The target is a CENP-V/GFA domain-containing protein from Fibularhizoctonia psychrophila, possibly a single domain of it.

Target sequence: MKYKPHDMKDYGGSYQYPDFPLDSGITPSDPSFVPYHGNCQCKAVTYTAYLPSLSETAVEQCNCSICTSNGYLRAYAQIPDVVFHSGEDSLATYTFNRHQRLHKFCQRCGSSILVDRTGAGMADLWMNVRMFKDVDLNGLRYKVFDGKNLL

The binder is a nanobody, numbered sequentially along its chain.

Starting sequence: QVQLVESGGGSVQAGGSLRLSCVASGDISSINIMGWFRQAPGKEREGVAALIVSSGRTYYADSVKGRFTVSLDNAKNTVYLQMNSLKPEDTALYYCAAYVRRKDSDSPYPYDVYWGQGTQVTVSA

This is the structural model for those sequences.
Amino acid sequence: MKYKPHDMKDYGGSYQYPDFPLDSGITPSDPSFVPYHGNCQCKAVTYTAYLPSLSETAVEQCNCSICTSNGYLRAYAQIPDVVFHSGEDSLATYTFNRHQRLHKFCQRCGSSILVDRTGAGMADLWMNVRMFKDVDLNGLRYKVFDGKNLL
Amino acid sequence: QVQLVESGGGSVQAGGSLRLSCVASGDISSINIMGWFRQAPGKEREGVAALIVSSGRTYYADSVKGRFTVSLDNAKNTVYLQMNSLKPEDTALYYCAAYVRRKDSDSPYPYDVYWGQGTQVTVSA
């Protein structure tokens, strides 16, 4: 039996994911977008993000210091396509360097949730795919982004 | 291809109101999101408001919630930004943007974004 590196992503066999609503209460900006449910490790923060299916869309791996330190796997979502079900006010913000990217993390458990890019002149978010329920990280396509030269 | 033309900018005293318009033309049936952005001198461009065309659902930056309203007139292919209770810090060049779903499944980013030329808003004390 082959070892899969991401099978520990499910937090071991005893970890129970929080419940997610059957209806997120929003219509996504594109009807082809699919819901991804996410939560921080302590489950205080829960959300749904609508984006193109990760079976069809590459996930970005950035090699910059913050993405390397956090183990970030980036998927793009528009702000109106993300809905928080609990714990949005438990998110803390970290910025550095030019302070153009708002790194949101759970203030209780430290889980990296998303990056708000509005300070960099964009209107979107980097979602951390590591937080998504039921995603096989070994089954995804990855594109490397050379971010360490943009510090 | 989508073309966007903003209008309605101008000068107003603090506490006043302006309404910006953005007329879309070209392949407008492909637009999923209409957004308003602004850029003040010496600052980065920032998102102000957005509207999902299919549902009419809206989003606002915290700095403008309760003061600004985005709306769409489908018959005129025009998105509006109603700006009330204007403050000097609202002074900026305001841009309309249209988000069109990209067909290339290999790209991590799902949209092509089209921009208008911008319209100046100046709010005096």

The site includes the target's I26–F33 loop, strand residues E60 and Y76, Q78 with the helical I79 and P80, and the loop around A123 and D124. All structures and binding outcomes here are predictions, with no affinity measurements behind them. Every mutation is in the binder and is made on, and compared with, the best design so far.

## Mutant 1

Together, Y59R in CDR2 and Y111V in CDR3 are predicted to weaken binding greatly. Y59 lies against target I79 and P80, while Y111 hydrogen-bonds to target S29 and touches F33 and Q78. With both rings gone, no reliable pose emerges, and the two effects cannot be separated.

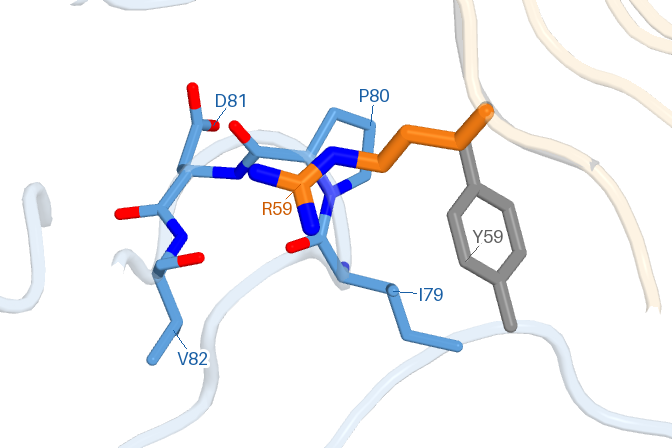
Y59R overlaid on the earlier pose near target I79 and P80, with the old side chain gray, the new one orange and target residues blue. Here and below, any dashes link polar atoms that lie close in one sampled model; the description keeps to bonds found in a majority of the models.

## Mutant 2

With S54N and S55Y in CDR2, the modelled interface deteriorates sharply. S54 only grazes target T27 and P28, and S55 rests on T27. Tyrosine may be too bulky here, but the mutant's placement is too uncertain to tell.

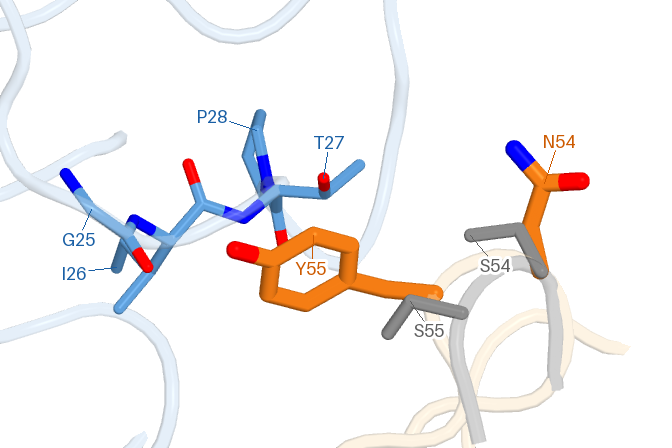
S54N and S55Y overlaid on the earlier pose beside target T27 and P28.

## Mutant 3

D106G in CDR3 is predicted to strengthen binding, and it is carried forward. The aspartate forms a salt bridge with target R141 and a backbone hydrogen bond to K143. Glycine trades these for a backbone-to-backbone hydrogen bond with target A58. Its flexibility may let the loop settle in a way that outweighs the lost charge pair.

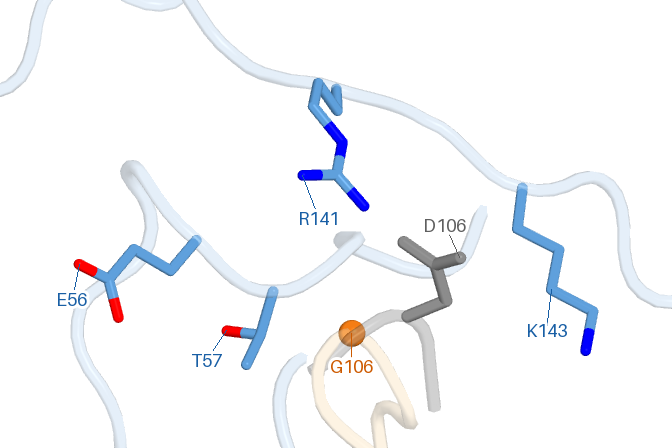
D106G with target E56, T57, R141 and K143.

## Mutant 4

The modelled interface deteriorates with Y109P and P110W in CDR3. Proline keeps Y109's contact with target Y76 but loses its packing and hydrogen bond with D124. Tryptophan retains P110's contacts with target F33 and P52, adds T57 and Q78, and hydrogen-bonds to the Y76 backbone. Meanwhile, binder N32 exchanges its bonds to target D30 and the S29 backbone for others to S29 and Q78. The added contacts apparently fail to offset these changes.

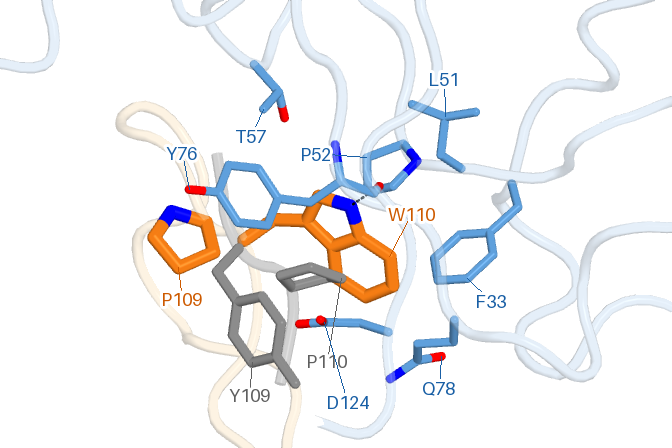
Y109P and P110W among target F33, P52, T57, Y76, Q78 and D124.

## Mutant 5

Y59M in CDR2 is predicted to weaken binding. In the best design so far, the tyrosine leans on target I79, whereas methionine touches P80 instead. A flat ring probably covers this nonpolar patch better than a flexible chain.

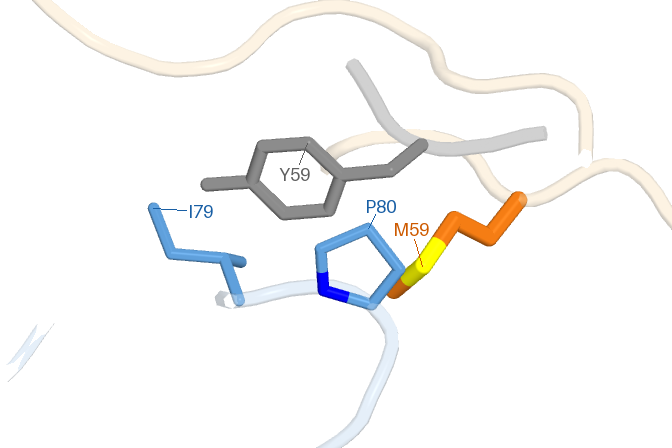
Y59M next to target I79 and P80.

## Mutant 6

Combining Y99F and Y109T in CDR3 makes the modelled interface deteriorate. Phenylalanine keeps Y99's contact with target Q78 and adds A123. Threonine still touches target Y76 but gives up D124. Neither position now hydrogen-bonds to that aspartate, which may contribute to the decline.

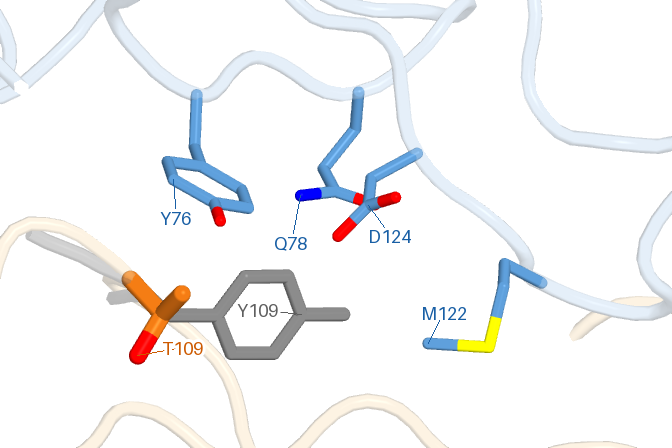
Y109T with target Y76, Q78, M122 and D124.

## Mutant 7

I52L in CDR2 with P108F in CDR3 is predicted to weaken binding severely. I52 sits between target S29 and P80, and P108 rests on target E60 and Y76. The mutant has no dependable pose. Altered branching at 52 or a large ring replacing the rigid proline could each spoil a close fit.

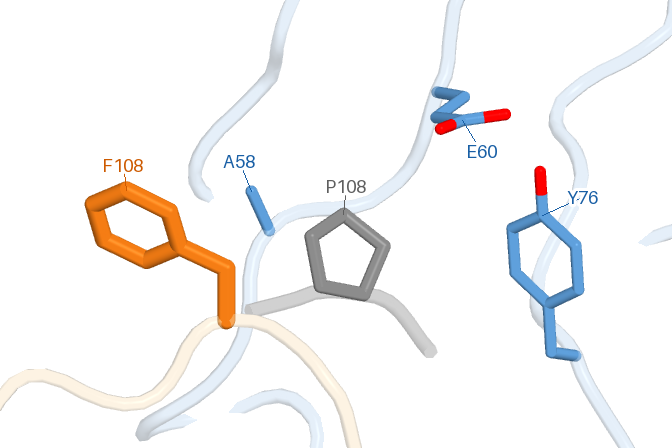
P108F overlaid on the earlier pose near target A58, E60 and Y76.

## Mutant 8

The modelled interface deteriorates badly with I52W in CDR2 and Y111V in CDR3, and no trustworthy pose remains. Tryptophan may crowd the space between target S29 and P80, while valine cannot supply Y111's hydrogen bond to S29. Either could be responsible.

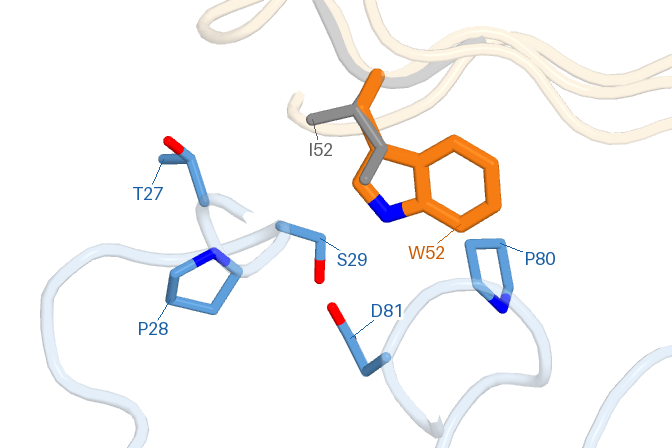
I52W overlaid on the earlier pose near target S29 and P80.

## Mutant 9

Y111K alone is predicted to weaken binding greatly. The binder can no longer be placed with confidence. This CDR3 tyrosine offers a ring to target F33 and Q78 and a hydroxyl to S29, a combination that a flexible, charged lysine is unlikely to reproduce.

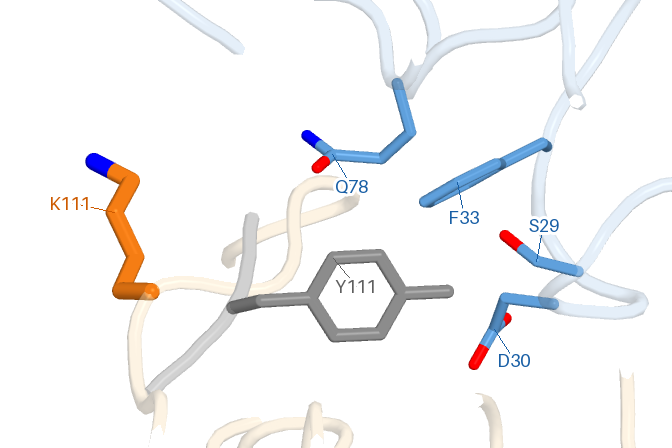
Y111K overlaid on the earlier pose among target S29, D30, F33 and Q78.

## Mutant 10

Pairing R101S with Y111K in CDR3 also makes the modelled interface deteriorate sharply, leaving the pose unresolved. Serine lacks the reach and charge for R101's salt bridge to target D30 and its packing against F33. Since Y111K is already very damaging alone, this says little about position 101.

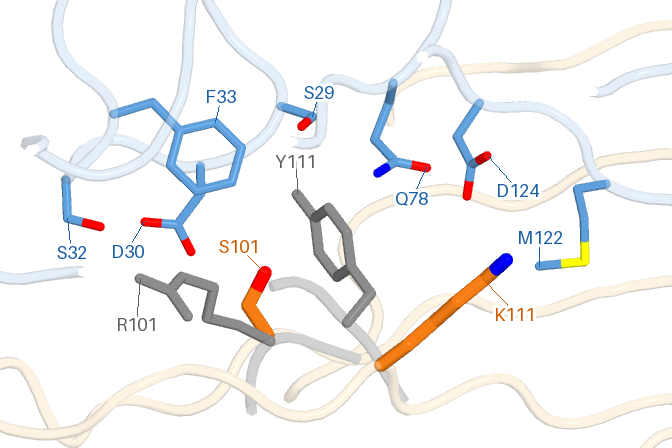
R101S and Y111K overlaid on the earlier pose near target S29, D30, F33 and Q78.

## Mutant 11

On its own, I52R in CDR2 is predicted to weaken binding severely. No convincing pose is found. The gap between target S29 and P80 seems to suit compact, nonpolar isoleucine better than a long, charged side chain.

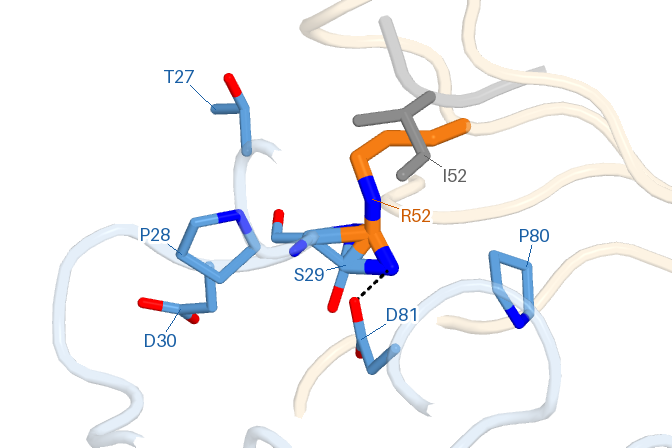
I52R with target T27, P28, S29, D30, P80 and D81.

## Mutant 12

With S54D in CDR2 and P110E in CDR3, the modelled interface deteriorates greatly and the pose becomes uncertain. S54 has little contact to lose, but P110 nestles against target F33 and P52. A carboxylate is probably a poor match for that nonpolar surface, although neither mutation is isolated.

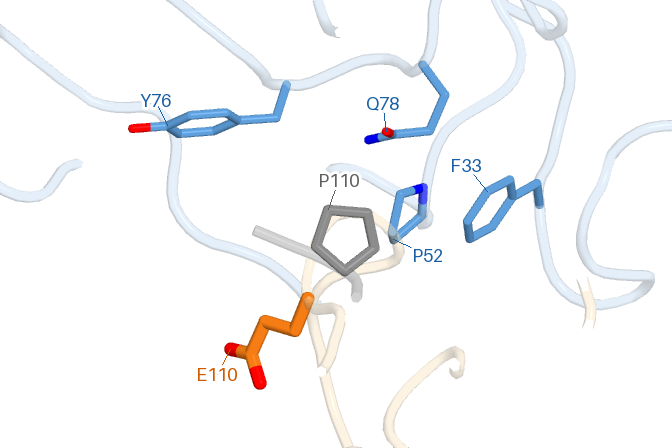
P110E overlaid on the earlier pose near target F33, P52, Y76 and Q78.

## Mutant 13

R101K in CDR3 is predicted to weaken binding by a wide margin. Lysine still touches target D30 and F33, but the salt bridge to D30 disappears. Elsewhere, binder P108 gains target A58 and K143, while framework E44 loses its hydrogen bond to target Q100. Positive charge alone seems insufficient, perhaps because D30 needs the reach and shape of arginine's guanidinium group.

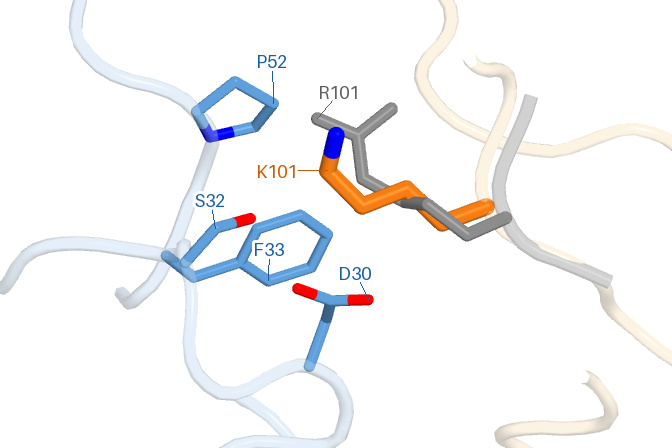
R101K with target D30, S32, F33 and P52.

## Mutant 14

The modelled interface deteriorates sharply with P108Q in CDR3. Proline lies against target E60 and Y76, whereas the glutamine mutant has no reliable pose. The proline ring may both fit this surface and hold the loop in shape.

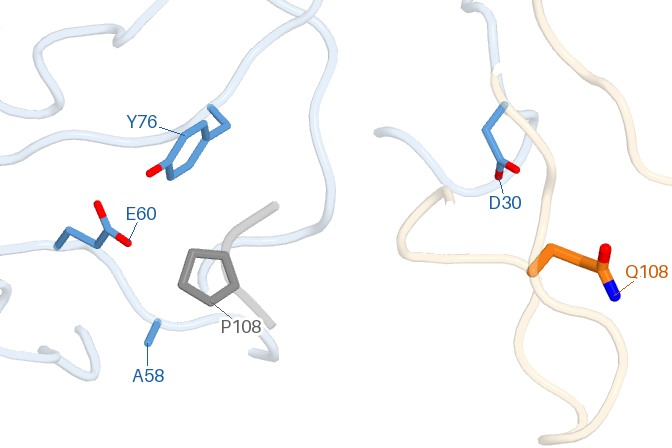
P108Q overlaid on the earlier pose near target A58, E60 and Y76.

## Mutant 15

S54R in CDR2 with Y109N in CDR3 is predicted to strengthen binding, and both join D106G in the best design so far. Where serine hardly reached the target, arginine hydrogen-bonds to the P28 backbone and lies against P31. Asparagine keeps target Y76 but releases D124. Binder Y99 now hydrogen-bonds to D124 and packs against it and A123, plausibly compensating. Binder N32 loses its packing on target S29, and framework F37 and E44 lose target A123 and Q100, respectively. Neither mutation can be credited alone.

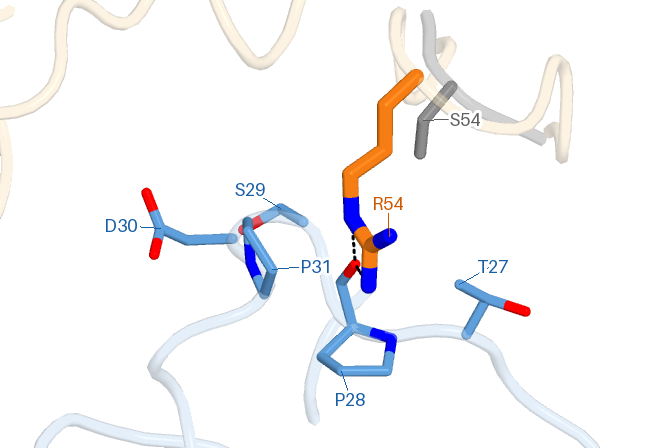
S54R beside target T27, P28, S29, D30 and P31.

## Mutant 16

Y111V by itself makes the modelled interface deteriorate greatly, with no credible pose. Valine lacks both the hydroxyl for target S29 and the broad ring for F33 and Q78. This CDR3 mutation may therefore be enough to explain mutants 1 and 8, leaving the effects of Y59R and I52W unknown.

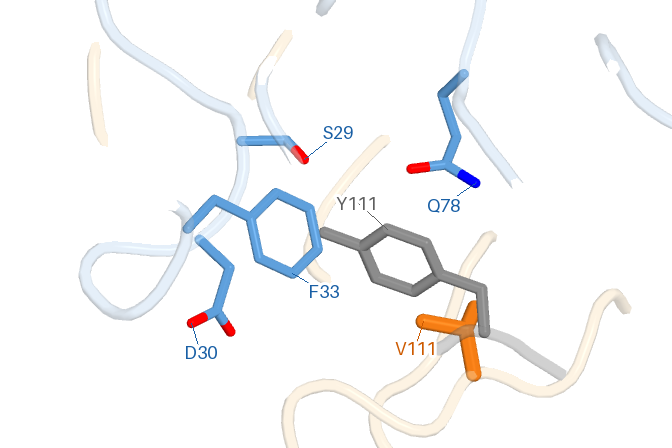
Y111V overlaid on the earlier pose among target S29, D30, F33 and Q78.

## Mutant 17

Y99E in CDR3 is predicted to weaken binding severely. Glutamate keeps target Q78 but loses A123 and D124, including the hydrogen bond, and its charge probably repels D124. The pose shifts: binder R101 gains target P52, but N32 and R57 lose their bonds to the backbone of target S29 and T27, and E44 leaves G119.

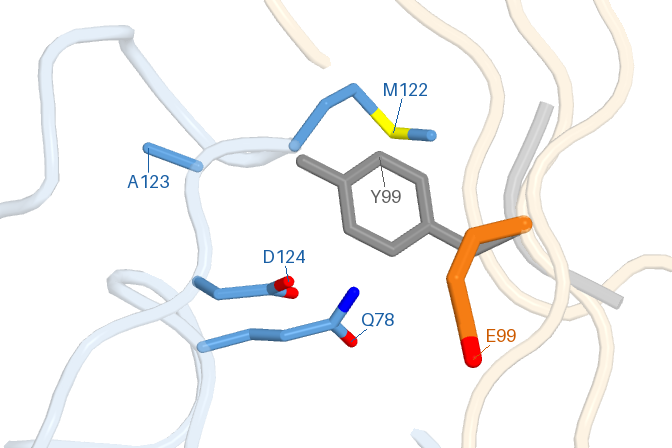
Y99E with target Q78, M122, A123 and D124.

## What the target wants

The best design overall is mutant 15, carrying S54R, D106G and Y109N. Its predicted binding is far stronger than that of the starting design, and its interface is modelled with confidence.

Final sequence: QVQLVESGGGSVQAGGSLRLSCVASGDISSINIMGWFRQAPGKEREGVAALIVRSGRTYYADSVKGRFTVSLDNAKNTVYLQMNSLKPEDTALYYCAAYVRRKDSGSPNPYDVYWGQGTQVTVSA

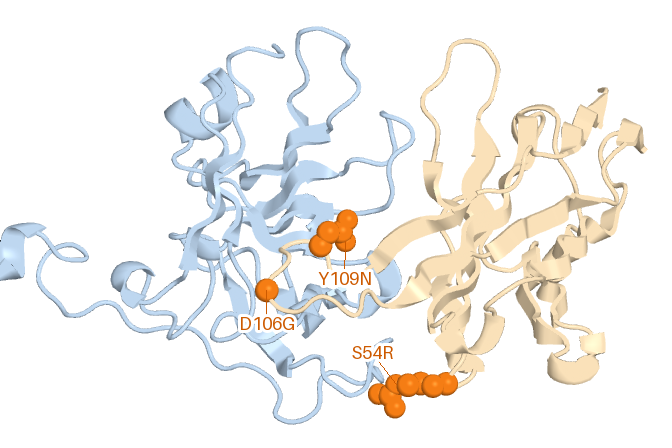
The final complex, with the target pale blue, the binder pale orange and side chains that differ from the start as orange spheres.

The predictions favor a binder that holds the target's I26–F33 loop and the surface around Q78 and P80. Single mutations support tyrosine at binder position 111 for target S29, F33 and Q78, arginine at 101 for D30, and isoleucine at 52 between S29 and P80. They also support proline at 108 against target Y76, tyrosine at 59 against I79, and tyrosine at 99 beside D124. Keeping P110 against target F33 and P52 looks sensible, though it is only changed in pairs.

The predicted gains come from glycine at 106, which allows backbone pairing with target A58, and from R54 together with N109, where Y99 takes over the bond to target D124.

The models argue against charge at 52 or 111, an acid at 99, and replacing the rings at 59, 108 or 111. Even lysine for arginine at 101 is costly, so a similar side chain is no assurance of a similar fit.